Tuning a minibinder against a Methylomonas GGDEF domain-containing protein

The target is a GGDEF domain-containing protein from Methylomonas.

Target sequence: MDIDRFKRINDSYGHIIGDNVIKFVASLMCQFAFPHHHVARYGGEELAIIMPDTTLEEAREICENIRAAMEKSHLRRKANNEVIGIVTISIGIARLQCGENVENFIIRADKALYQAKENGRNRVVC

Starting binder sequence: QYIKELKKGQTEEETKKVLESKGFKYDKKYPPLAIYNRSDGKDSYMVNYIKDDKNYKLPLELLAFFDENGKLLAATLVLDDKFFKVKLN

The two are predicted to dock like this:
């Protein structure tokens, strides 16, 4: 999962605001994820959900709900109402296959993520 | 421990007291982030708390979400770049 155009957010509003946007996105992930799912920051601007005991269909629905909730959110600084605006996310999903090593699993998720970005961002790709 | 004392609908002051009793302090580095939900027209905002804890590589963080009336809606605990939903009672 990647925040769309995150470099532009940091360049426009500073890294402090960018970090808060990441924290907001991660909190949304926690609200939609099941209690046994694991939400983590992976790299500077990437977020991950590990979804044990979850079908691909369930994972897709959860990720689409997160994407939709983010798209519907209009962000501002509370103190001065400075508009940050709408920040979207792109999501790649992979389901671990029988006998698949972790490296290949991550590669498939990364490919789906890049496809989401190439298809115009603000979308979930399996 | 601190999860049992956070309750949905607590005011900002009540939430601050609970978190300070657990060693958290308001994180002045991060101004509150306001969120407007366009689907239901409701405003909310996120406030950051931080705690140094020797058992973790990074400081602990708690992200508290309040409604437009200043009542606690949700909270997220951050441990070493992992995010956990705090169960509110």
């Amino acid at each position: 999962m990647d925040i769309d155009r995150f470099k532009r957010i940091n360049d426009s509003y500073g890294h402090i605001i960018g970090d808060n946007v990441i924290k907001f996105v991660a909190s949304l992930m926690c609200q939609f994820a099941f209690p046994h799912h694991h939400v983590a920051r992976y790299g500077g601007e990437e977020l991950a959900i590990i979804m044990p005991d979850t079908t691909l269909e369930e994972a897709r629905e959860i990720c689409e709900n997160i994407r939709a909730a983010m798209e519907k959110s209009h962000l501002r600084r509370k103190a001065n109402n400075e508009v940050i605006g709408i920040v979207t996310i792109s999501i790649g999903i992979a389901r671990l296959q029988c006998g698949e090593n972790v490296e290949n699993f991550i590669i498939r998720a990364d490919k789906a993520l890049y496809q989401a970005k190439e298809n115009g961002r603000n979308r979930v790709v399996c | 421990q601190y999860i049992k004392e956070l309750k949905k609908g607590q005011t900002e002051e009540e939430t601050k007291k609970v978190l300070e009793s657990k060693g958290f302090k308001y994180d002045k580095k991060y101004p509150p982030l306001a969120i407007y939900n366009r689907s239901d027209g409701k405003d909310s905002y996120m406030v950051n708390y931080i705690k140094d804890d020797k058992n973790y590589k990074l400081p602990l963080e708690l992200l508290a979400f309040f409604d437009e009336n200043g009542k606690l809606l949700a909270a997220t605990l951050v441990l070493d770049d992992k995010f956990f939903k705090v169960k509110l009672n």

All structures and binding effects here are computed, not measured, and may be mistaken.

Round 1. Once Y30Q/A34Q/I35L/F83L is made, the binder is predicted to grip the target far more loosely than the starting design, which remains the parent sequence. The original residues touch several target patches, including I16, F24, R76 and V39. The variant cannot be placed reliably on the target, so its contacts cannot show which substitution is responsible.

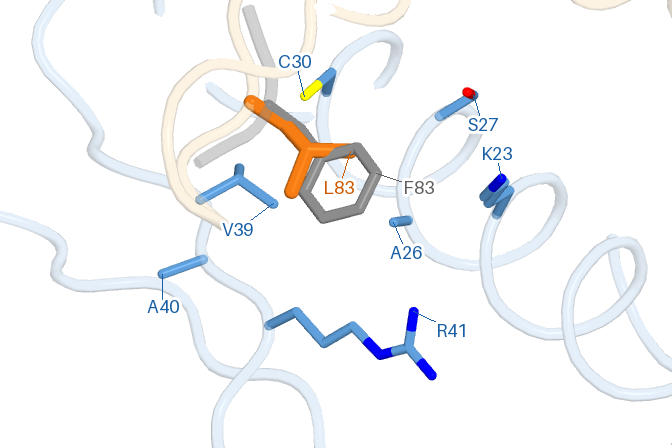
F83L near target A26, V39 and R41, with the old side chain gray, the new one orange and target residues blue. Here and below, any dashes link polar atoms that lie close in one sampled model; the discussion ignores those that don't recur across predictions.

Round 2. A quick pass on Y36Q predicts little effect on binding, and the parent sequence stays. Glutamine loses the tyrosine's packing against target H74 but keeps the backbone hydrogen bond to it, suggesting that the ring is dispensable.

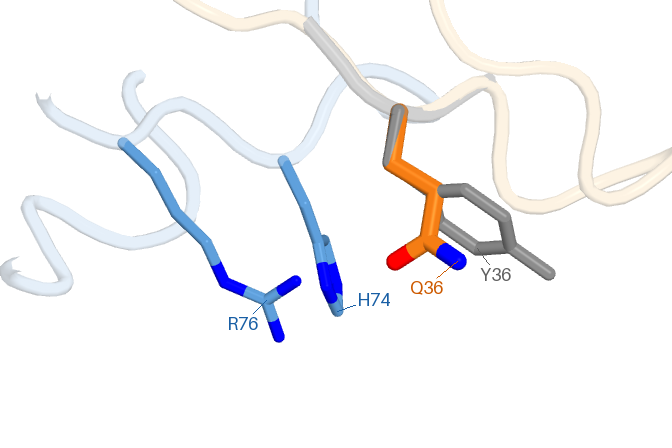
Y36Q beside target H74 and R76.

Round 3. One would expect P31F/L33Q/A34Y/Y36D to bind more weakly than the parent sequence, so it is dropped. Binder position 31 loses its backbone hydrogen bond to target N20, and position 33 leaves target F24 for N20. The new aspartate forms a salt bridge with target R76, apparently too little compensation.

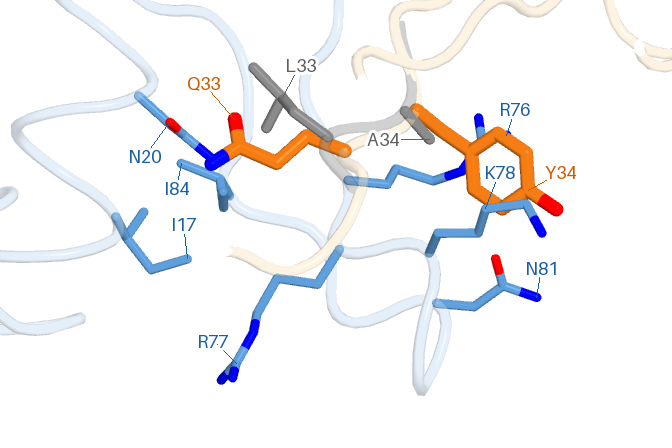
A34Y and L33Q near target N20, R76 and K78.

Round 4. With R38E/L60P, the binder is predicted to grip more tightly, and this becomes the parent sequence. Binder E38 keeps the backbone bond to target K72, gives up contacts with target E71 and I86, and adds a hydrogen bond to target H74. An acid may suit the neighborhood of that lysine better than arginine does. Binder P60 makes no lasting target contact but could stiffen its loop, so the credit cannot be assigned.

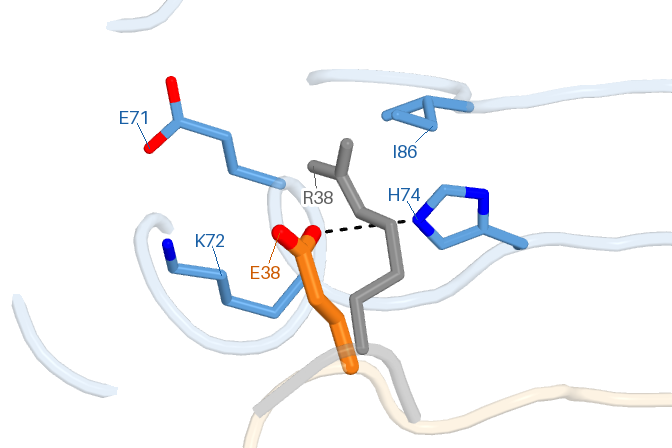
R38E among target E71, K72, H74 and I86.

Round 5. N37S seems binding-neutral in the prediction and is not kept. Asparagine and serine both merely graze target K72, leaving little to gain or lose.

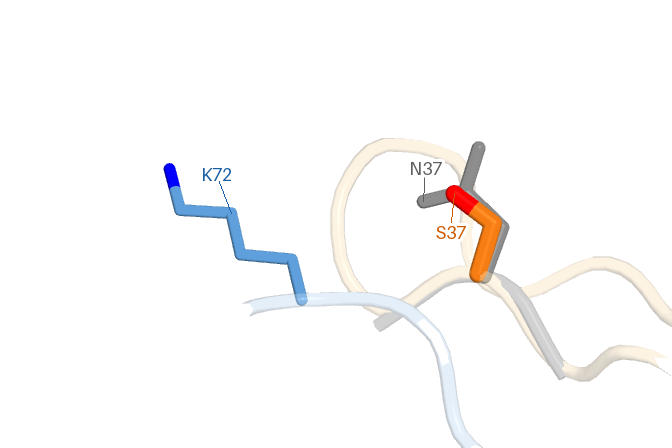
N37S beside target K72.

Round 6. One would expect Y30P/K82E to bind about as tightly as the parent sequence, which stays. Proline gives up the tyrosine's hydrogen bonds to target D19 and K23 and most of its packing, while binder position 82 remains peripheral. The contacts do not explain why this loss costs so little.

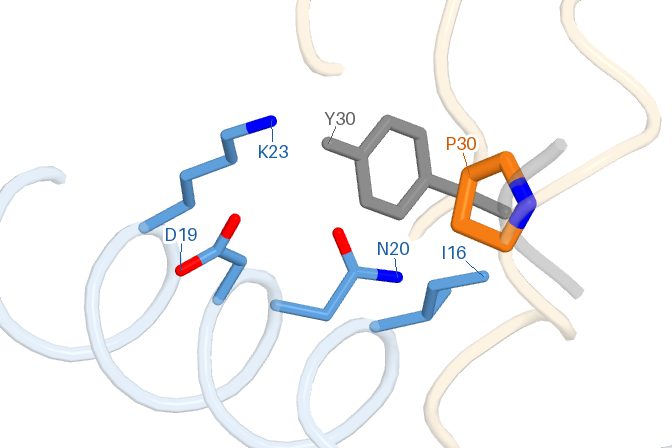
Y30P near target I16, D19, N20 and K23.

Round 7. Once K8L is made, the modelled grip is about the same, and the substitution is left out. Neither side chain at this binder loop position holds a contact with the target.

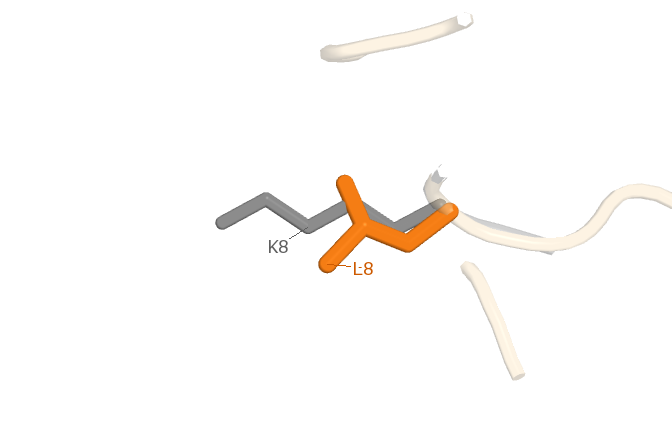
K8L, with no target residue close enough to draw.

Round 8. A quick pass on I35L/F83M predicts that it hurts binding, so it is discarded. Leucine at binder position 35 still meets target F24 but loses target S73 and L75. Methionine reaches much the same patch as binder F83, though a flexible chain may fill it less well than a flat ring. Either substitution could be responsible.

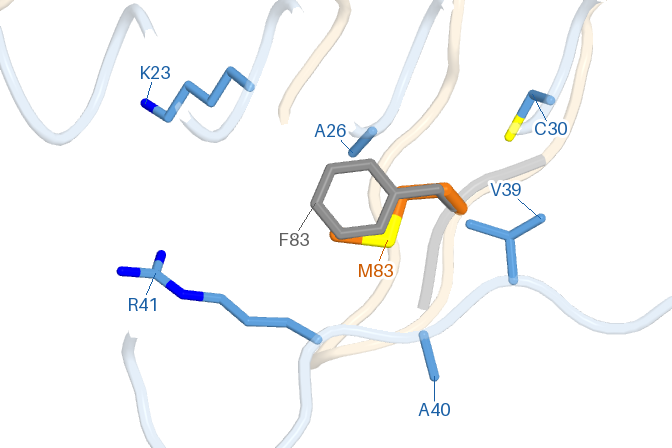
F83M against target A26, V39, A40 and R41.

Round 9. One would expect K82V to bind about as tightly as the parent sequence, which is retained. Like lysine, valine only brushes target V39 and A40.

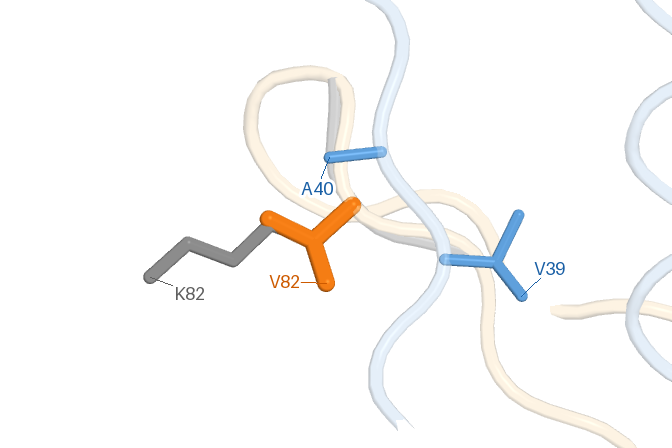
K82V beside target V39 and A40.

Round 10. Once Y2F/K28P/N37S/K82V is made, the binder is predicted to hold the target more tightly, and all four substitutions enter the parent sequence. None makes a substantial target contact. Binder E38 gains packing against target H74, but it also did so in round 5 without benefit. Since N37S and K82V were each neutral alone, the gain may come from Y2F, K28P or the combination, perhaps through a steadier binder fold.

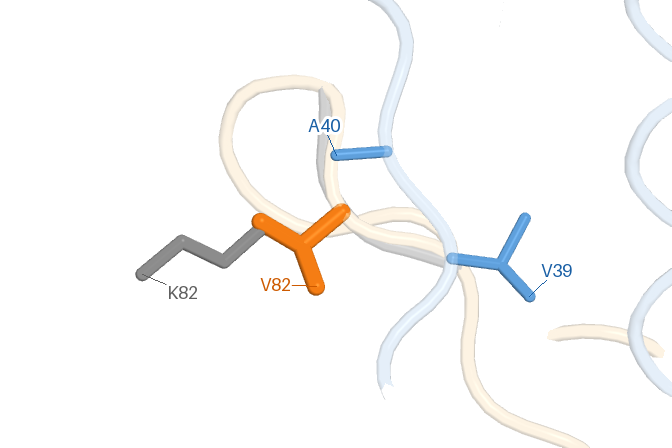
K82V near target V39 and A40.

Round 11. P32S/S37Q/D81E/F83L is predicted to hurt binding greatly and is rejected. Binder positions 32 and 81 keep their contacts, and Q37 adds a hydrogen bond to target S73. Leucine at 83 loses the ring's packing against target K23 and R41. That makes F83L a plausible cause, consistent with rounds 1 and 8, though none of these rounds isolates the position.

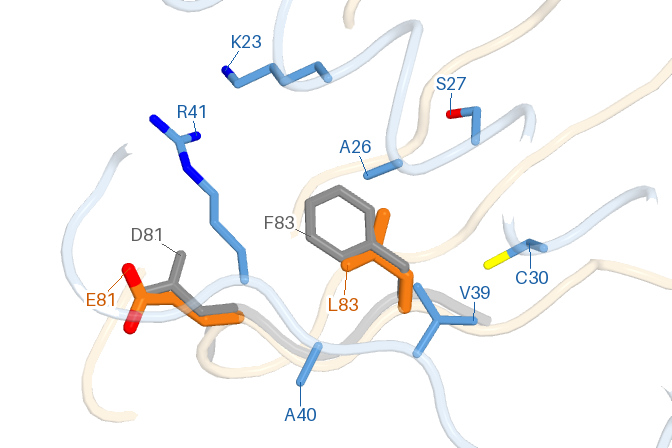
F83L and D81E near target K23, A26, V39 and R41.

Round 12. One would expect A34Y/K85R to bind about as well as the parent sequence, so neither is kept. Tyrosine adds packing against target R77 and A79, but binder P32 and Y45 lose hold of target K78, and position 85 slips away from target Q31. The larger side chain seems to trade contacts with its neighbors.

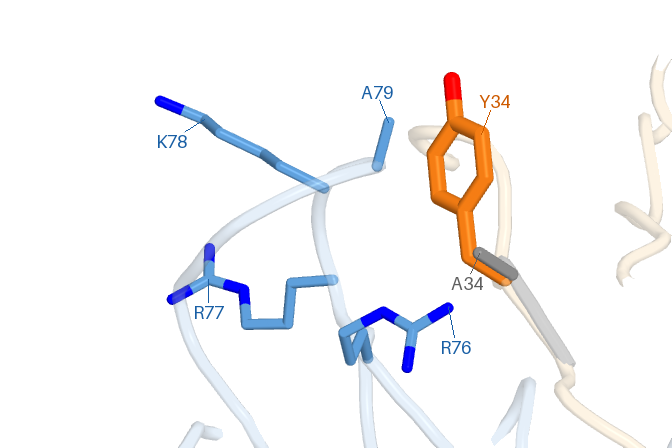
A34Y along target R76, R77, K78 and A79.

Round 13. With Q1I in place, the predicted grip is tighter, and the variant becomes the parent sequence. Neither residue at the binder's N-terminus engages the target consistently, so the contacts leave this gain unexplained.

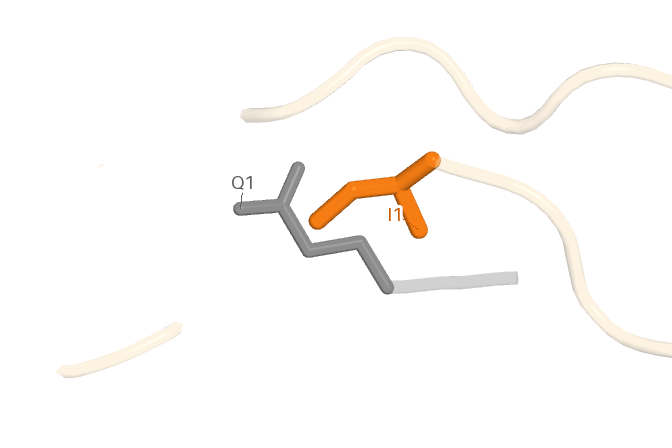
Q1I, with the old binder laid onto the new pose and no target residue close enough to draw.

Round 14. A quick pass on M46F/D81R predicts no real change in binding, and the parent sequence stays. Phenylalanine retains packing against target N20 and F24 but loses target K23. Arginine stops packing against target R41 yet keeps the backbone bond to it, which may be why the charge reversal is tolerated.

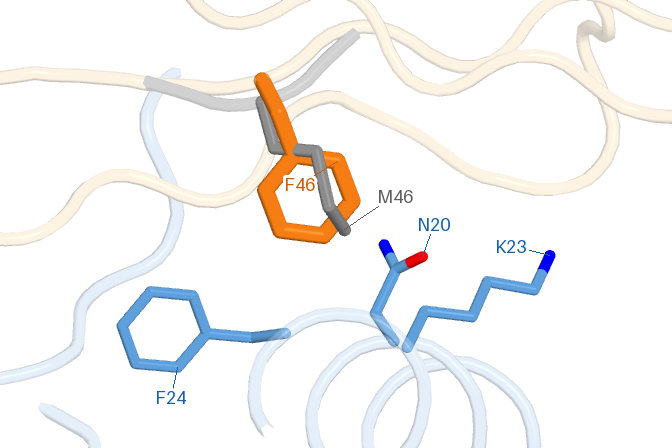
M46F beside target N20, K23 and F24.

Round 15. One would expect I35Y/S37R/E38Y/F84Y to bind about as tightly as the parent sequence, and it is set aside. Binder Y38 exchanges the glutamate's hydrogen bonds for packing against target F32, A68 and A69. Binder Y36 shifts its backbone bond from target H74 to S73, while binder Y35 still meets target F24. The strand seems to find a different but comparable fit.

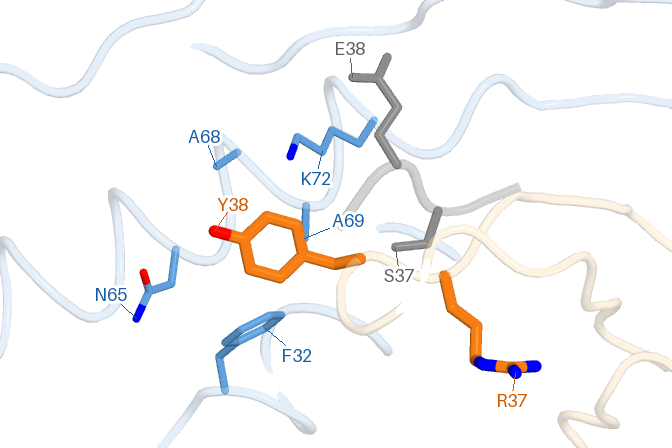
E38Y and S37R near target F32, A68, A69 and K72, with the old binder laid onto the new pose.

Round 16. Once M46A/L63I is made, the binder is expected to grip more loosely, so the pair is dropped. Isoleucine still packs against target K23, but alanine loses the methionine's contacts with target N20, K23 and F24. A gap against this helix is the likely cost, which fits the tolerance of bulky phenylalanine in round 14.

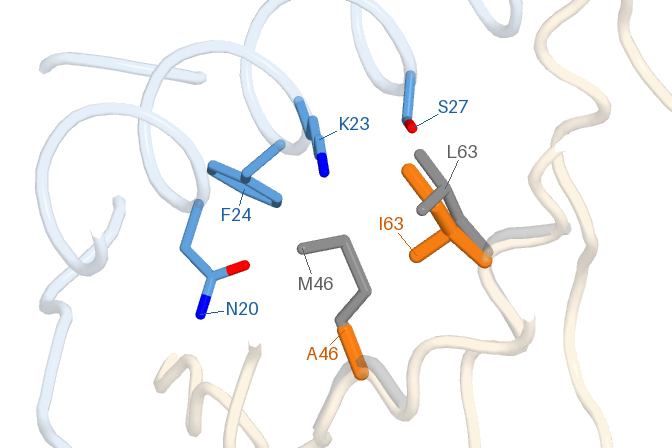
L63I and M46A facing target N20, K23, F24 and S27.

Round 17. Y30H/Y36Q/N48H/K85Y seems to hurt binding in the prediction and is not kept. Both histidines make hydrogen bonds, but binder position 30 loses target I16 and K23, and binder D43 loses its salt bridge to target R76. Y36Q was neutral alone and round 6 tolerated losing binder Y30, so the cause is uncertain.

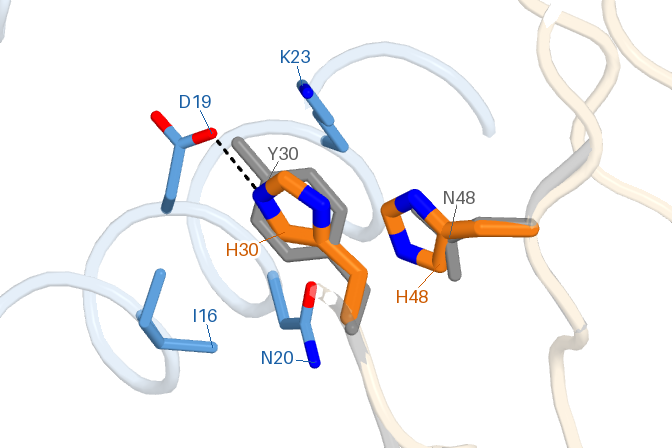
Y30H and N48H near target I16, D19, N20 and K23.

Round 18. One would expect K29F/A34F/E61H/F84L to bind about as tightly as the parent sequence, which stays. As in round 12, a ring at binder position 34 gains target R77 and A79 while binder P32 loses target K78. Histidine at 61 forfeits the salt bridge to target K23, which gains a hydrogen bond from binder N48. Contacts at binder positions 29 and 84 are unchanged.

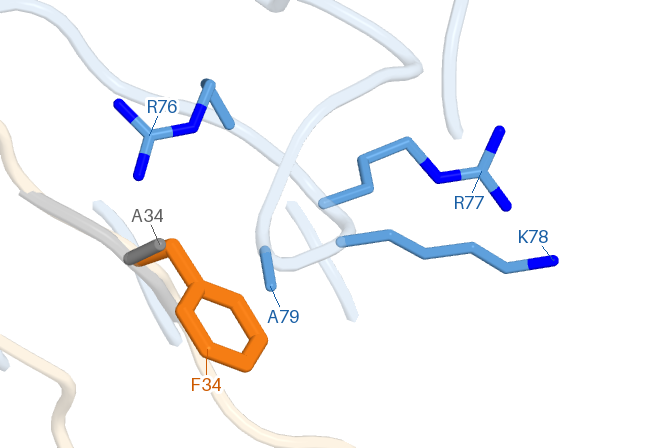
A34F along target R76, R77, K78 and A79.

Round 19. Once F84Y is made, the computed grip is about the same, and the substitution is not adopted. Either ring only skims target C30, so the added hydroxyl appears to have little to do.

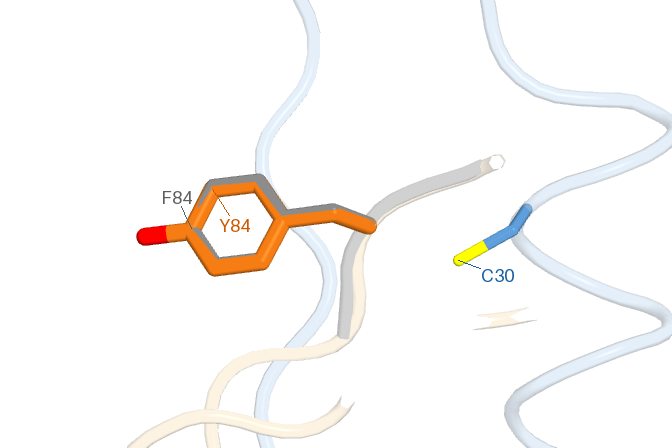
F84Y beside target C30.

The best design is the parent sequence from round 13, carrying Q1I/Y2F/K28P/N37S/R38E/L60P/K82V. It is predicted to bind far better than the starting design, with a confidently modelled interface.

Final binder sequence: IFIKELKKGQTEEETKKVLESKGFKYDPKYPPLAIYSESDGKDSYMVNYIKDDKNYKLPPELLAFFDENGKLLAATLVLDDVFFKVKLN

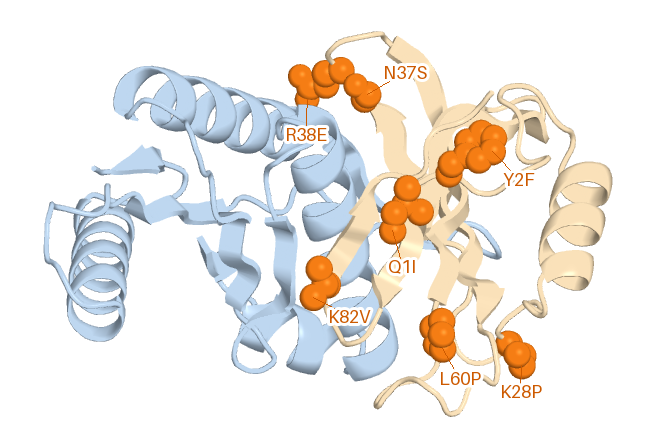
The final complex, with the target pale blue, the binder pale orange and side chains that differ from the start as orange spheres.

The predictions favor a binder that pairs its backbone with the target in two places: binder positions 32, 34, 36 and 38 along target K72 to K78, and binder positions 81 and 83 against target R41 and V39. Between them, they favor hydrophobic side chains against the target helix bearing N20, K23 and F24, supplied by binder L33, I35, L63, F65 and a large residue at 46. Phenylalanine is the preferred residue at binder position 83, and glutamate appears to suit position 38, although neither position was varied alone.

The predictions argue against shrinking binder M46, replacing F83 with leucine or methionine, and, more tentatively, I35L or a polar residue at 33, all judged from combined substitutions. Larger rings at binder position 34 bring no evident net gain, and positions 36, 37, 82 and 84 tolerate the single substitutions tried. Positions outside the interface also deserve attention, since every predicted improvement includes a substitution at one or more of binder positions 1, 2, 28 and 60.